User: A patch of loops and an adjoining helical stretch on dTDP-4-dehydrorhamnose 3,5-epimerase form the surface covered by a 93-residue minibinder.

Target: MIFTELSVAGAFLIDLDPHADERGLFARAFCAREFAEHGLKDTFVQANFSHNIHRGTLRGLHYQRAPHAEVKLVRCARGALFDVVVDLRPDSPSYGRWAGAELSADNHCALYVPEGCAHGFETLVDDTDAFYLVSAFYASGAEAGMRWDDPQIAIDWPIYPPVLISPKDAAASLFKEYAP

Starting binder: GSNLTPEEEAERRRYAVELSREFIRLLAEFAKKHERREGEGMPRAILDRWDREVDEIAEIYAELMRDPNVPPAEFKRRFLRILRLVREVIARM

Computed backbone of the complex, before any changes:
Amino acid sequence: MIFTELSVAGAFLIDLDPHADERGLFARAFCAREFAEHGLKDTFVQANFSHNIHRGTLRGLHYQRAPHAEVKLVRCARGALFDVVVDLRPDSPSYGRWAGAELSADNHCALYVPEGCAHGFETLVDDTDAFYLVSAFYASGAEAGMRWDDPQIAIDWPIYPPVLISPKDAAASLFKEYAP
Amino acid sequence: GSNLTPEEEAERRRYAVELSREFIRLLAEFAKKHERREGEGMPRAILDRWDREVDEIAEIYAELMRDPNVPPAEFKRRFLRILRLVREVIARM
């Protein structure tokens, strides 16, 4: 796998290193040793799947609060999506910055989202499937959100405004409200 | 492909941006009022009914946004109706 650190500290875009022939490709999609060598979390406890009917569906931004903070390893299993990470860690050199990447069934890329970062995505085509691993179990009291259109973070969403967003995501807190 | 002229597509896009900002603002208002009513002890069945009503309106919105052949005047008219429908749900809450 090929690891590229993003502008959010500890967030990575992960490319396959495939062996290809006339049948297609074969590549390692996860390796605990390679993750550990890059200082990344190498154990995951749940996997989640979301099917998104419409292009321009926006989900996020979401995270779990300590002590239930989670790492996410996000892929697109069908279609394409723009995946986003926002740094909410007050002691981070990239606090209040965001990074994004296109994930697709065609590029096979993954985005590694550190603990303490908010995550979301916007679908680029109809019938897009997100598949992601998490390092902590779901904790119903620890869920938190951040506003997708926060004017200070200023995420450059590829489809603006989104076609679909849940009322809960539309009402999420602004970044200002997270400042100590 | 779209049957619209470039001028029509540009006008429709301006309406889509402008009116979608209002729609998303109304969804946020709905979520805040829904949370308040839940905290006041509103029965789950009523909270769920309001969720279904907004979900149905959001699907009508998605269908409008996805159809590339709706001309600007019709697009605006249908969009304004969608906004009224959401406002009516919020008003009944």

How do they meet?

Reply: Binder helix 1 lies along a largely nonpolar strip of the target that includes Y160, P161, P162, I165, P167, A170 and A171. Helix 2 meets the target's H54, V163 and L164. The structures are computed, and each effect comes from a model's assessment of the interface rather than a measurement. Every design is made from and compared with the template, the best design so far.

User: What does R66→L do in binder helix 2?

Reply: It is predicted to weaken binding greatly. R66 rests against target H54, but with leucine the binder has no reliable placement, so there are no new contacts to explain the loss. The starting design remains the template.

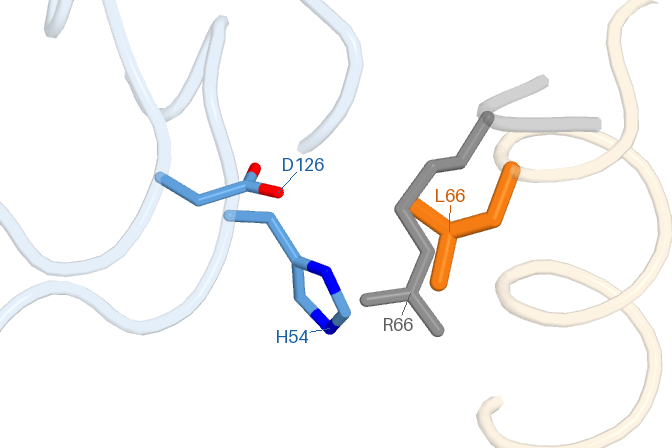
R66→L laid onto the earlier pose, with the old side chain gray, the new one orange, and target H54 and D126 blue. Throughout, dashed lines are the polar contacts of just the one model drawn; some don't hold up in repeat predictions, and the text doesn't count them.

User: And V54→K, on the same helix?

Reply: The modelled interaction gets much weaker. Binder V54 only grazes target P167, and the lysine design has no dependable pose. A long, charged side chain may be hard to accommodate beside that nonpolar ring.

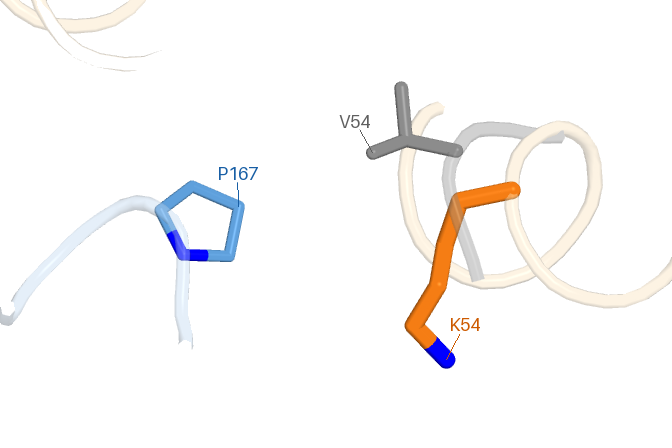
V54→K laid onto the earlier pose, beside target P167.

User: What about Y61→R, also in helix 2?

Reply: This change is predicted to boost binding greatly, and the design becomes the template. Tyrosine hydrogen-bonds to the backbone of target P162 and leans on V163, whereas arginine bonds to the backbone of both. Its long reach and multiple donors probably suit the loop's exposed carbonyls. Elsewhere, binder R13 gains a hydrogen bond to the backbone of target Y160 and binder E59 settles against target H54, although binder M65 leaves target V163.

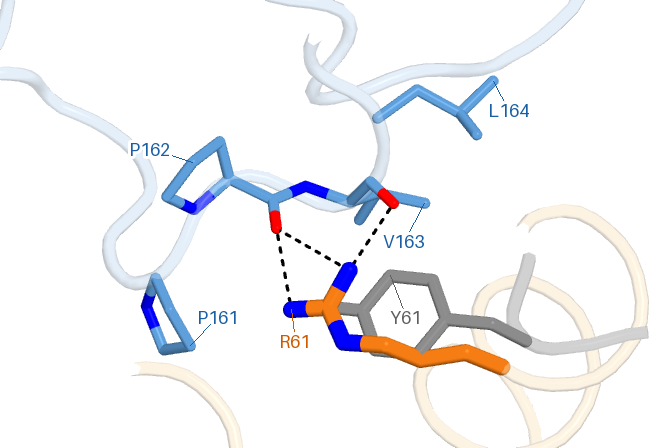
Y61→R beside target P161, P162, V163 and L164.

User: How does R61→I compare?

Reply: Predicted binding is far weaker, and the binder's position becomes uncertain. An isoleucine side chain cannot replace arginine's hydrogen bonds to target P162 and V163, which is a likely cause.

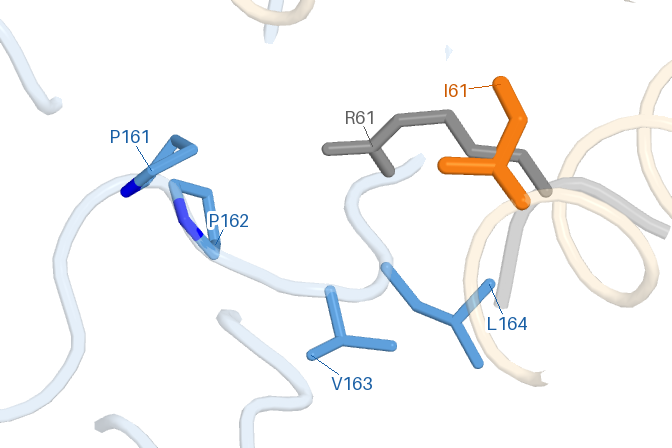
R61→I beside the target loop from P161 to L164.

User: What happens with E63→R in helix 2?

Reply: The modelled interaction is essentially unchanged, so the template keeps E63. Neither side chain touches the target consistently, which may be why the charge reversal is tolerated. Binder R66 picks up a contact with target V163, to no evident benefit.

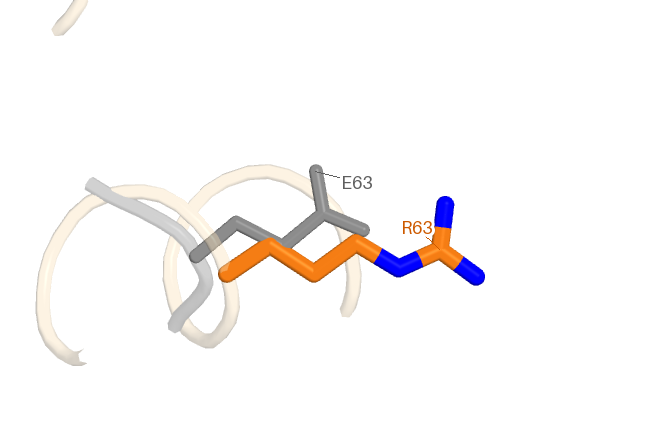
E63→R, with no target residue near enough to draw.

User: And E59→Y, a turn earlier?

Reply: It is predicted to diminish binding sharply. Glutamate both touches target H54 and hydrogen-bonds to it, while tyrosine keeps only the touch. Binder R13 and V17 also lose hold of target Y160. The histidine seems to need a well-placed polar partner more than extra bulk.

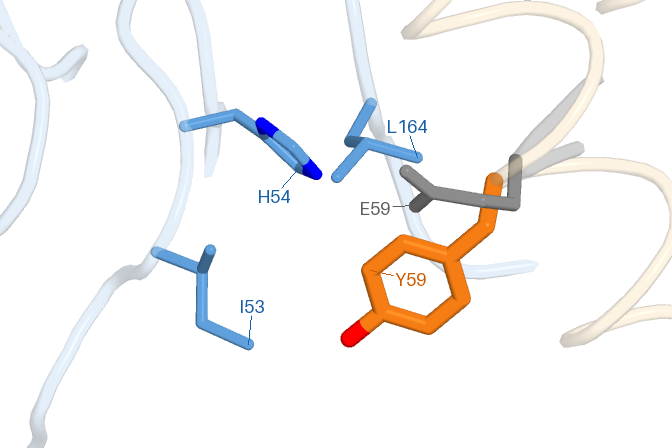
E59→Y beside target I53, H54 and L164.

User: In helix 1, what does A31→V do?

Reply: The modelled interaction weakens greatly. Alanine sits against target P167, but valine meets target A171 instead, and the binder shifts. Binder L27 gains target A170 as binder A28 loses it, and binder A62 parts from target L164. The branched side chain probably needs more room than this close approach allows.

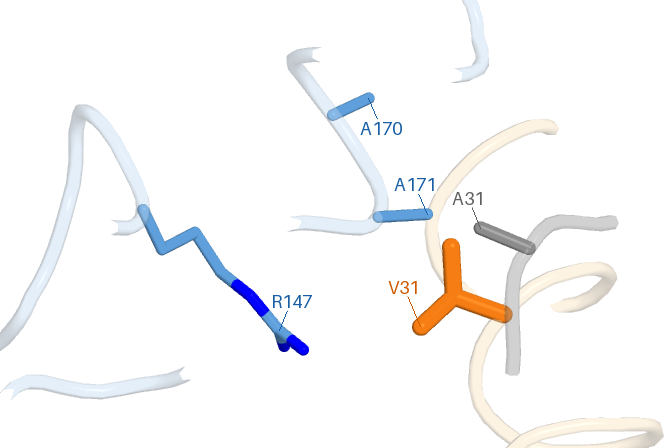
A31→V with the old binder laid onto the new pose, near target R147, A170 and A171.

User: How does R61→V fare?

Reply: It is predicted to weaken binding. Valine merely brushes target V163, without arginine's bonds to the loop backbone. Binder V17 moves from target Y160 to P161, binder M65 moves from target P161 to V163, and binder A62 reaches target H54. This repacking apparently cannot make up for the missing hydrogen bonds.

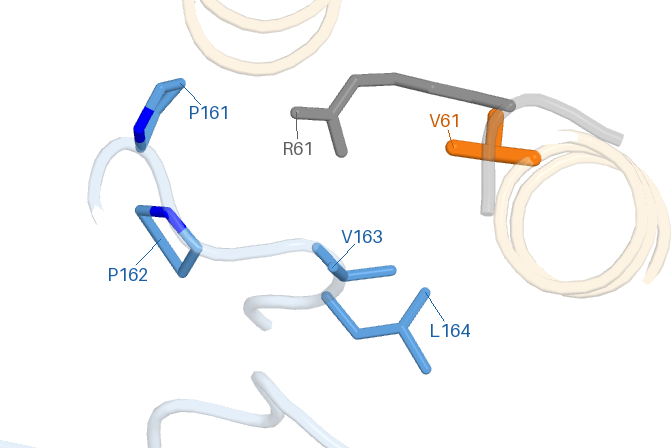
R61→V near target P161, P162, V163 and L164.

User: And R61→Q?

Reply: Binding is predicted to be much weaker, and no trustworthy pose emerges. Glutamine can donate hydrogen bonds, but it is shorter than arginine and uncharged. Polarity alone seems insufficient to bridge the backbone of target P162 and V163.

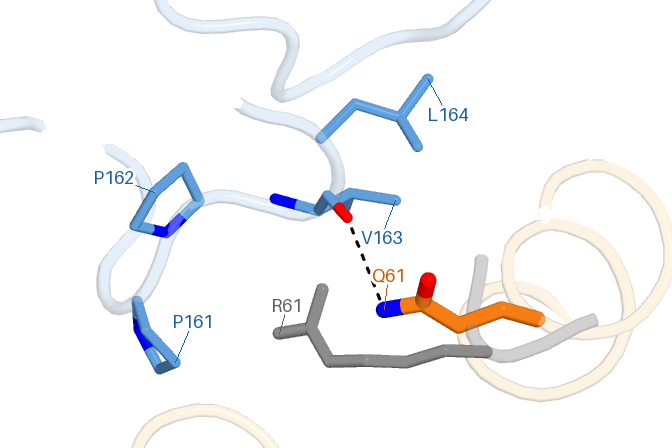
R61→Q alongside target residues P161 to L164.

User: What does A28→Y do in helix 1?

Reply: It greatly diminishes predicted binding. Alanine nestles against target A170 and A171, where an aromatic ring probably cannot fit. The tyrosine design cannot be placed reliably, so that clash is an inference.

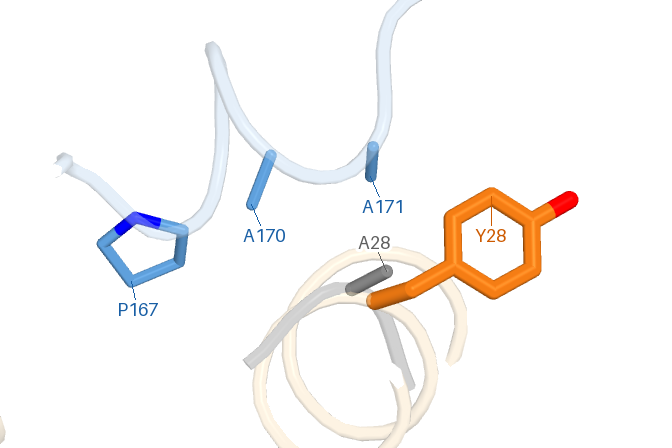
A28→Y beside target P167, A170 and A171.

User: What about R13→F, earlier in that helix?

Reply: The modelled interaction gets far weaker. Phenylalanine finds contacts with target R55, I159 and V163, but gives up arginine's hydrogen bond to the backbone of target Y160. The template's salt bridge between binder R66 and target D126 also disappears. The added packing appears a poor trade for those polar links.

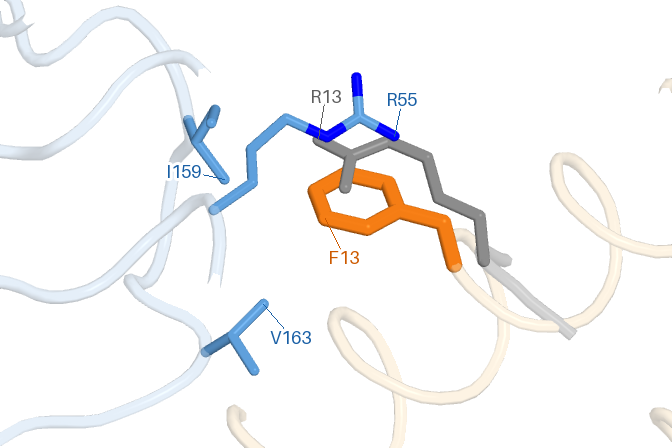
R13→F with the old binder laid onto the new pose, near target R55, I159 and V163.

User: And A28→T?

Reply: A large loss of binding is predicted. Alanine touches target A170 and A171, while threonine keeps the A171 contact and hydrogen-bonds to the A170 backbone. However, binder R13, I24 and R66 lose their links to target Y160, I165 and D126, respectively. Even modest bulk here may disturb the seating of the whole binder.

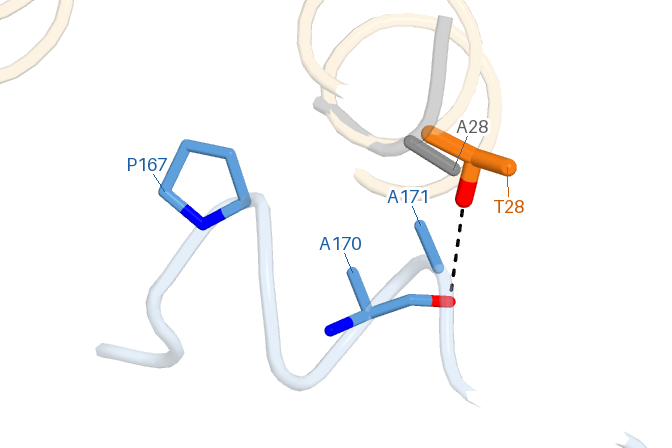
A28→T near target P167, A170 and A171.

User: What comes of S20→I in helix 1?

Reply: It is predicted to weaken binding severely. Serine lies against target P161, and with isoleucine there is no convincing pose. A larger, branched group may crowd the rigid proline ring.

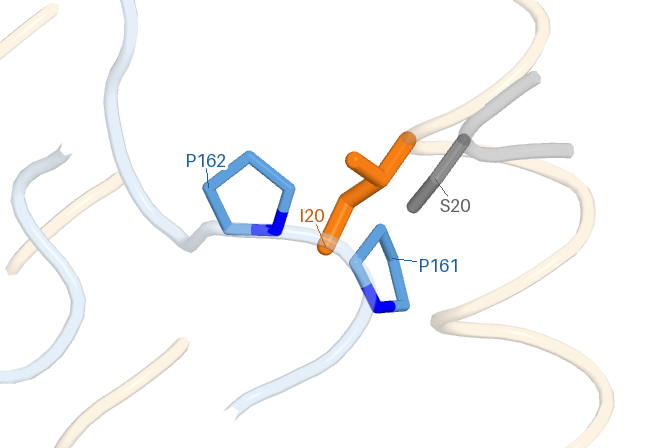
S20→I beside target P161 and P162.

User: And I24→R, one turn along?

Reply: The modelled interaction becomes much weaker, with no settled placement. Isoleucine fills a hydrophobic patch formed by target W148, P162 and I165. Arginine would probably have to shed water and bury its charge there, which is costly.

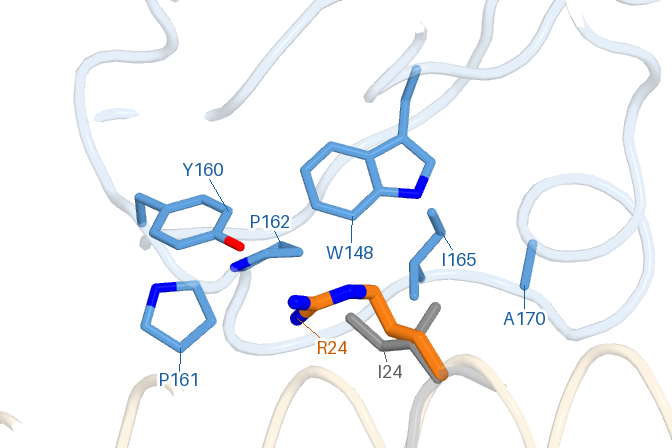
I24→R laid onto the earlier pose, among target residues including W148, P162 and I165.

User: How about L27→Y on that helix?

Reply: This change is predicted to diminish binding. Leucine spans target I165 and P167, while tyrosine retains only P167. The flat ring seems to follow this surface less well than leucine's aliphatic branches.

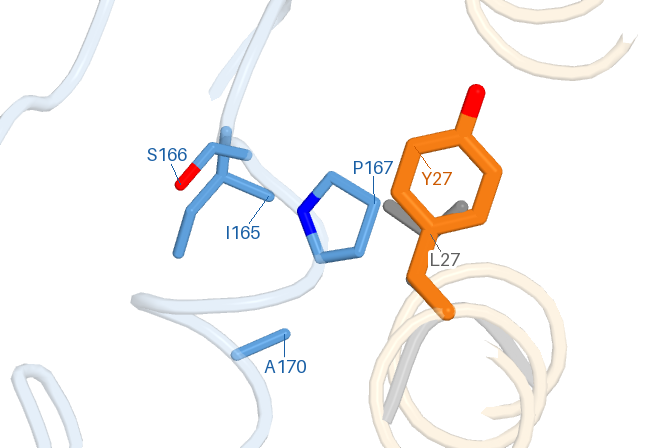
L27→Y beside target I165, S166, P167 and A170.

User: What does A28→P do?

Reply: Predicted binding falls steeply. Like alanine, proline touches target A170 and A171. Binder L27 and R61 add packing against target A170 and V163, respectively, but binder R13 and V17 lose target Y160, and binder M65 loses target P161. Proline lacks the backbone hydrogen that helices bond through, so it may distort helix 1.

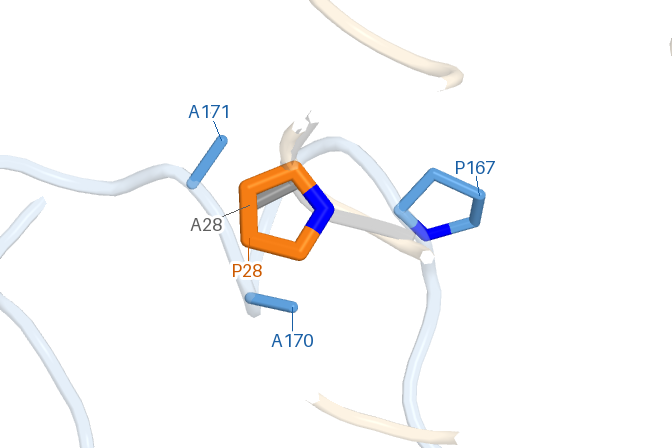
A28→P alongside target P167, A170 and A171.

User: And D55→E in helix 2?

Reply: The modelled interaction gets far weaker. Neither residue makes a lasting contact with the target, so the contacts do not explain this result.

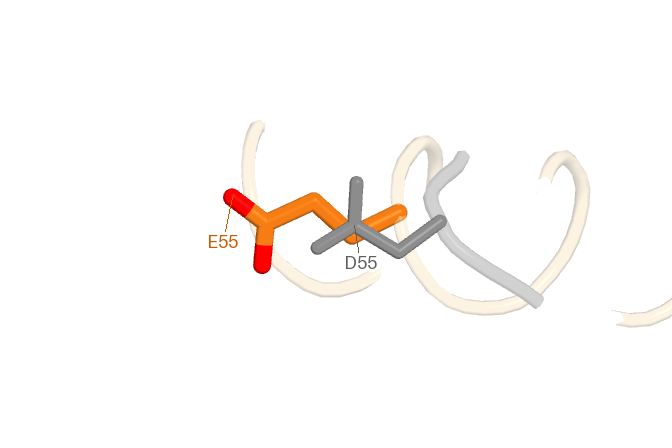
D55→E, with no target residue close enough to show.

User: What does R66→L do on the template carrying R61?

Reply: Here it is predicted to strengthen binding, and the design becomes the template. R66 hydrogen-bonds to target H54 and forms a salt bridge with target D126, whereas leucine packs against target H54 and V163. The same change greatly weakens predicted binding in the starting design, which differs only at binder position 61. Perhaps R61 secures the loop well enough for leucine's packing to pay off.

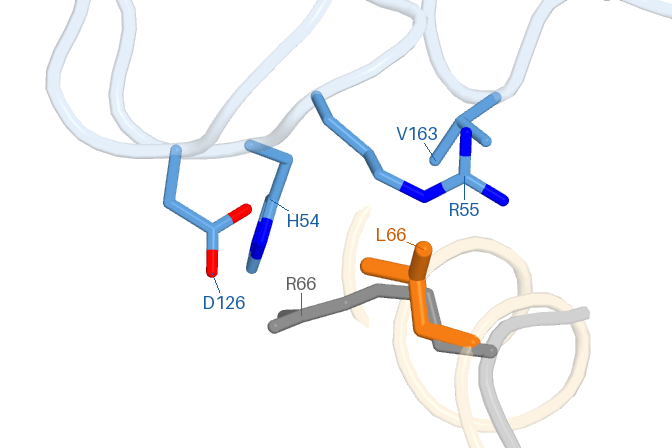
R66→L beside target H54, R55, D126 and V163.

User: Which design ranks highest overall?

Reply: It is Y61→R/R66→L, which has a confidently modelled interface and is predicted to bind far more strongly than the start.

Its sequence: GSNLTPEEEAERRRYAVELSREFIRLLAEFAKKHERREGEGMPRAILDRWDREVDEIAEIRAELMLDPNVPPAEFKRRFLRILRLVREVIARM

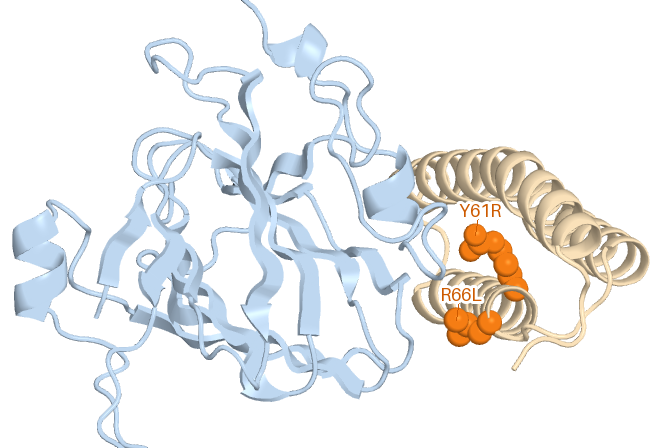
The whole final complex, with the target pale blue, the binder pale orange and the side chains from Y61→R/R66→L as orange spheres.

User: What does this target want from a binder?

Reply: The predictions favor close nonpolar packing supported by hydrogen bonds to the target's loop backbone. On helix 1, that means aliphatic I24 against target W148, P162 and I165, and L27 across target I165 and P167. Binder positions 20, 28 and 31 do best with small side chains: serine, alanine and alanine.

Arginine is preferred at binder positions 13 and 61, the first reaching the backbone of target Y160 and the second that of P162 and V163. Binder E59 supplies a hydrogen-bond partner for target H54, and leucine at binder position 66 is favored provided R61 is present.

The predictions argue against bulk at the small positions, proline at 28, tyrosine at 27 or 59, positive charge at 24 or 54, and replacing either anchoring arginine. They also favor keeping binder D55, although its role is unexplained.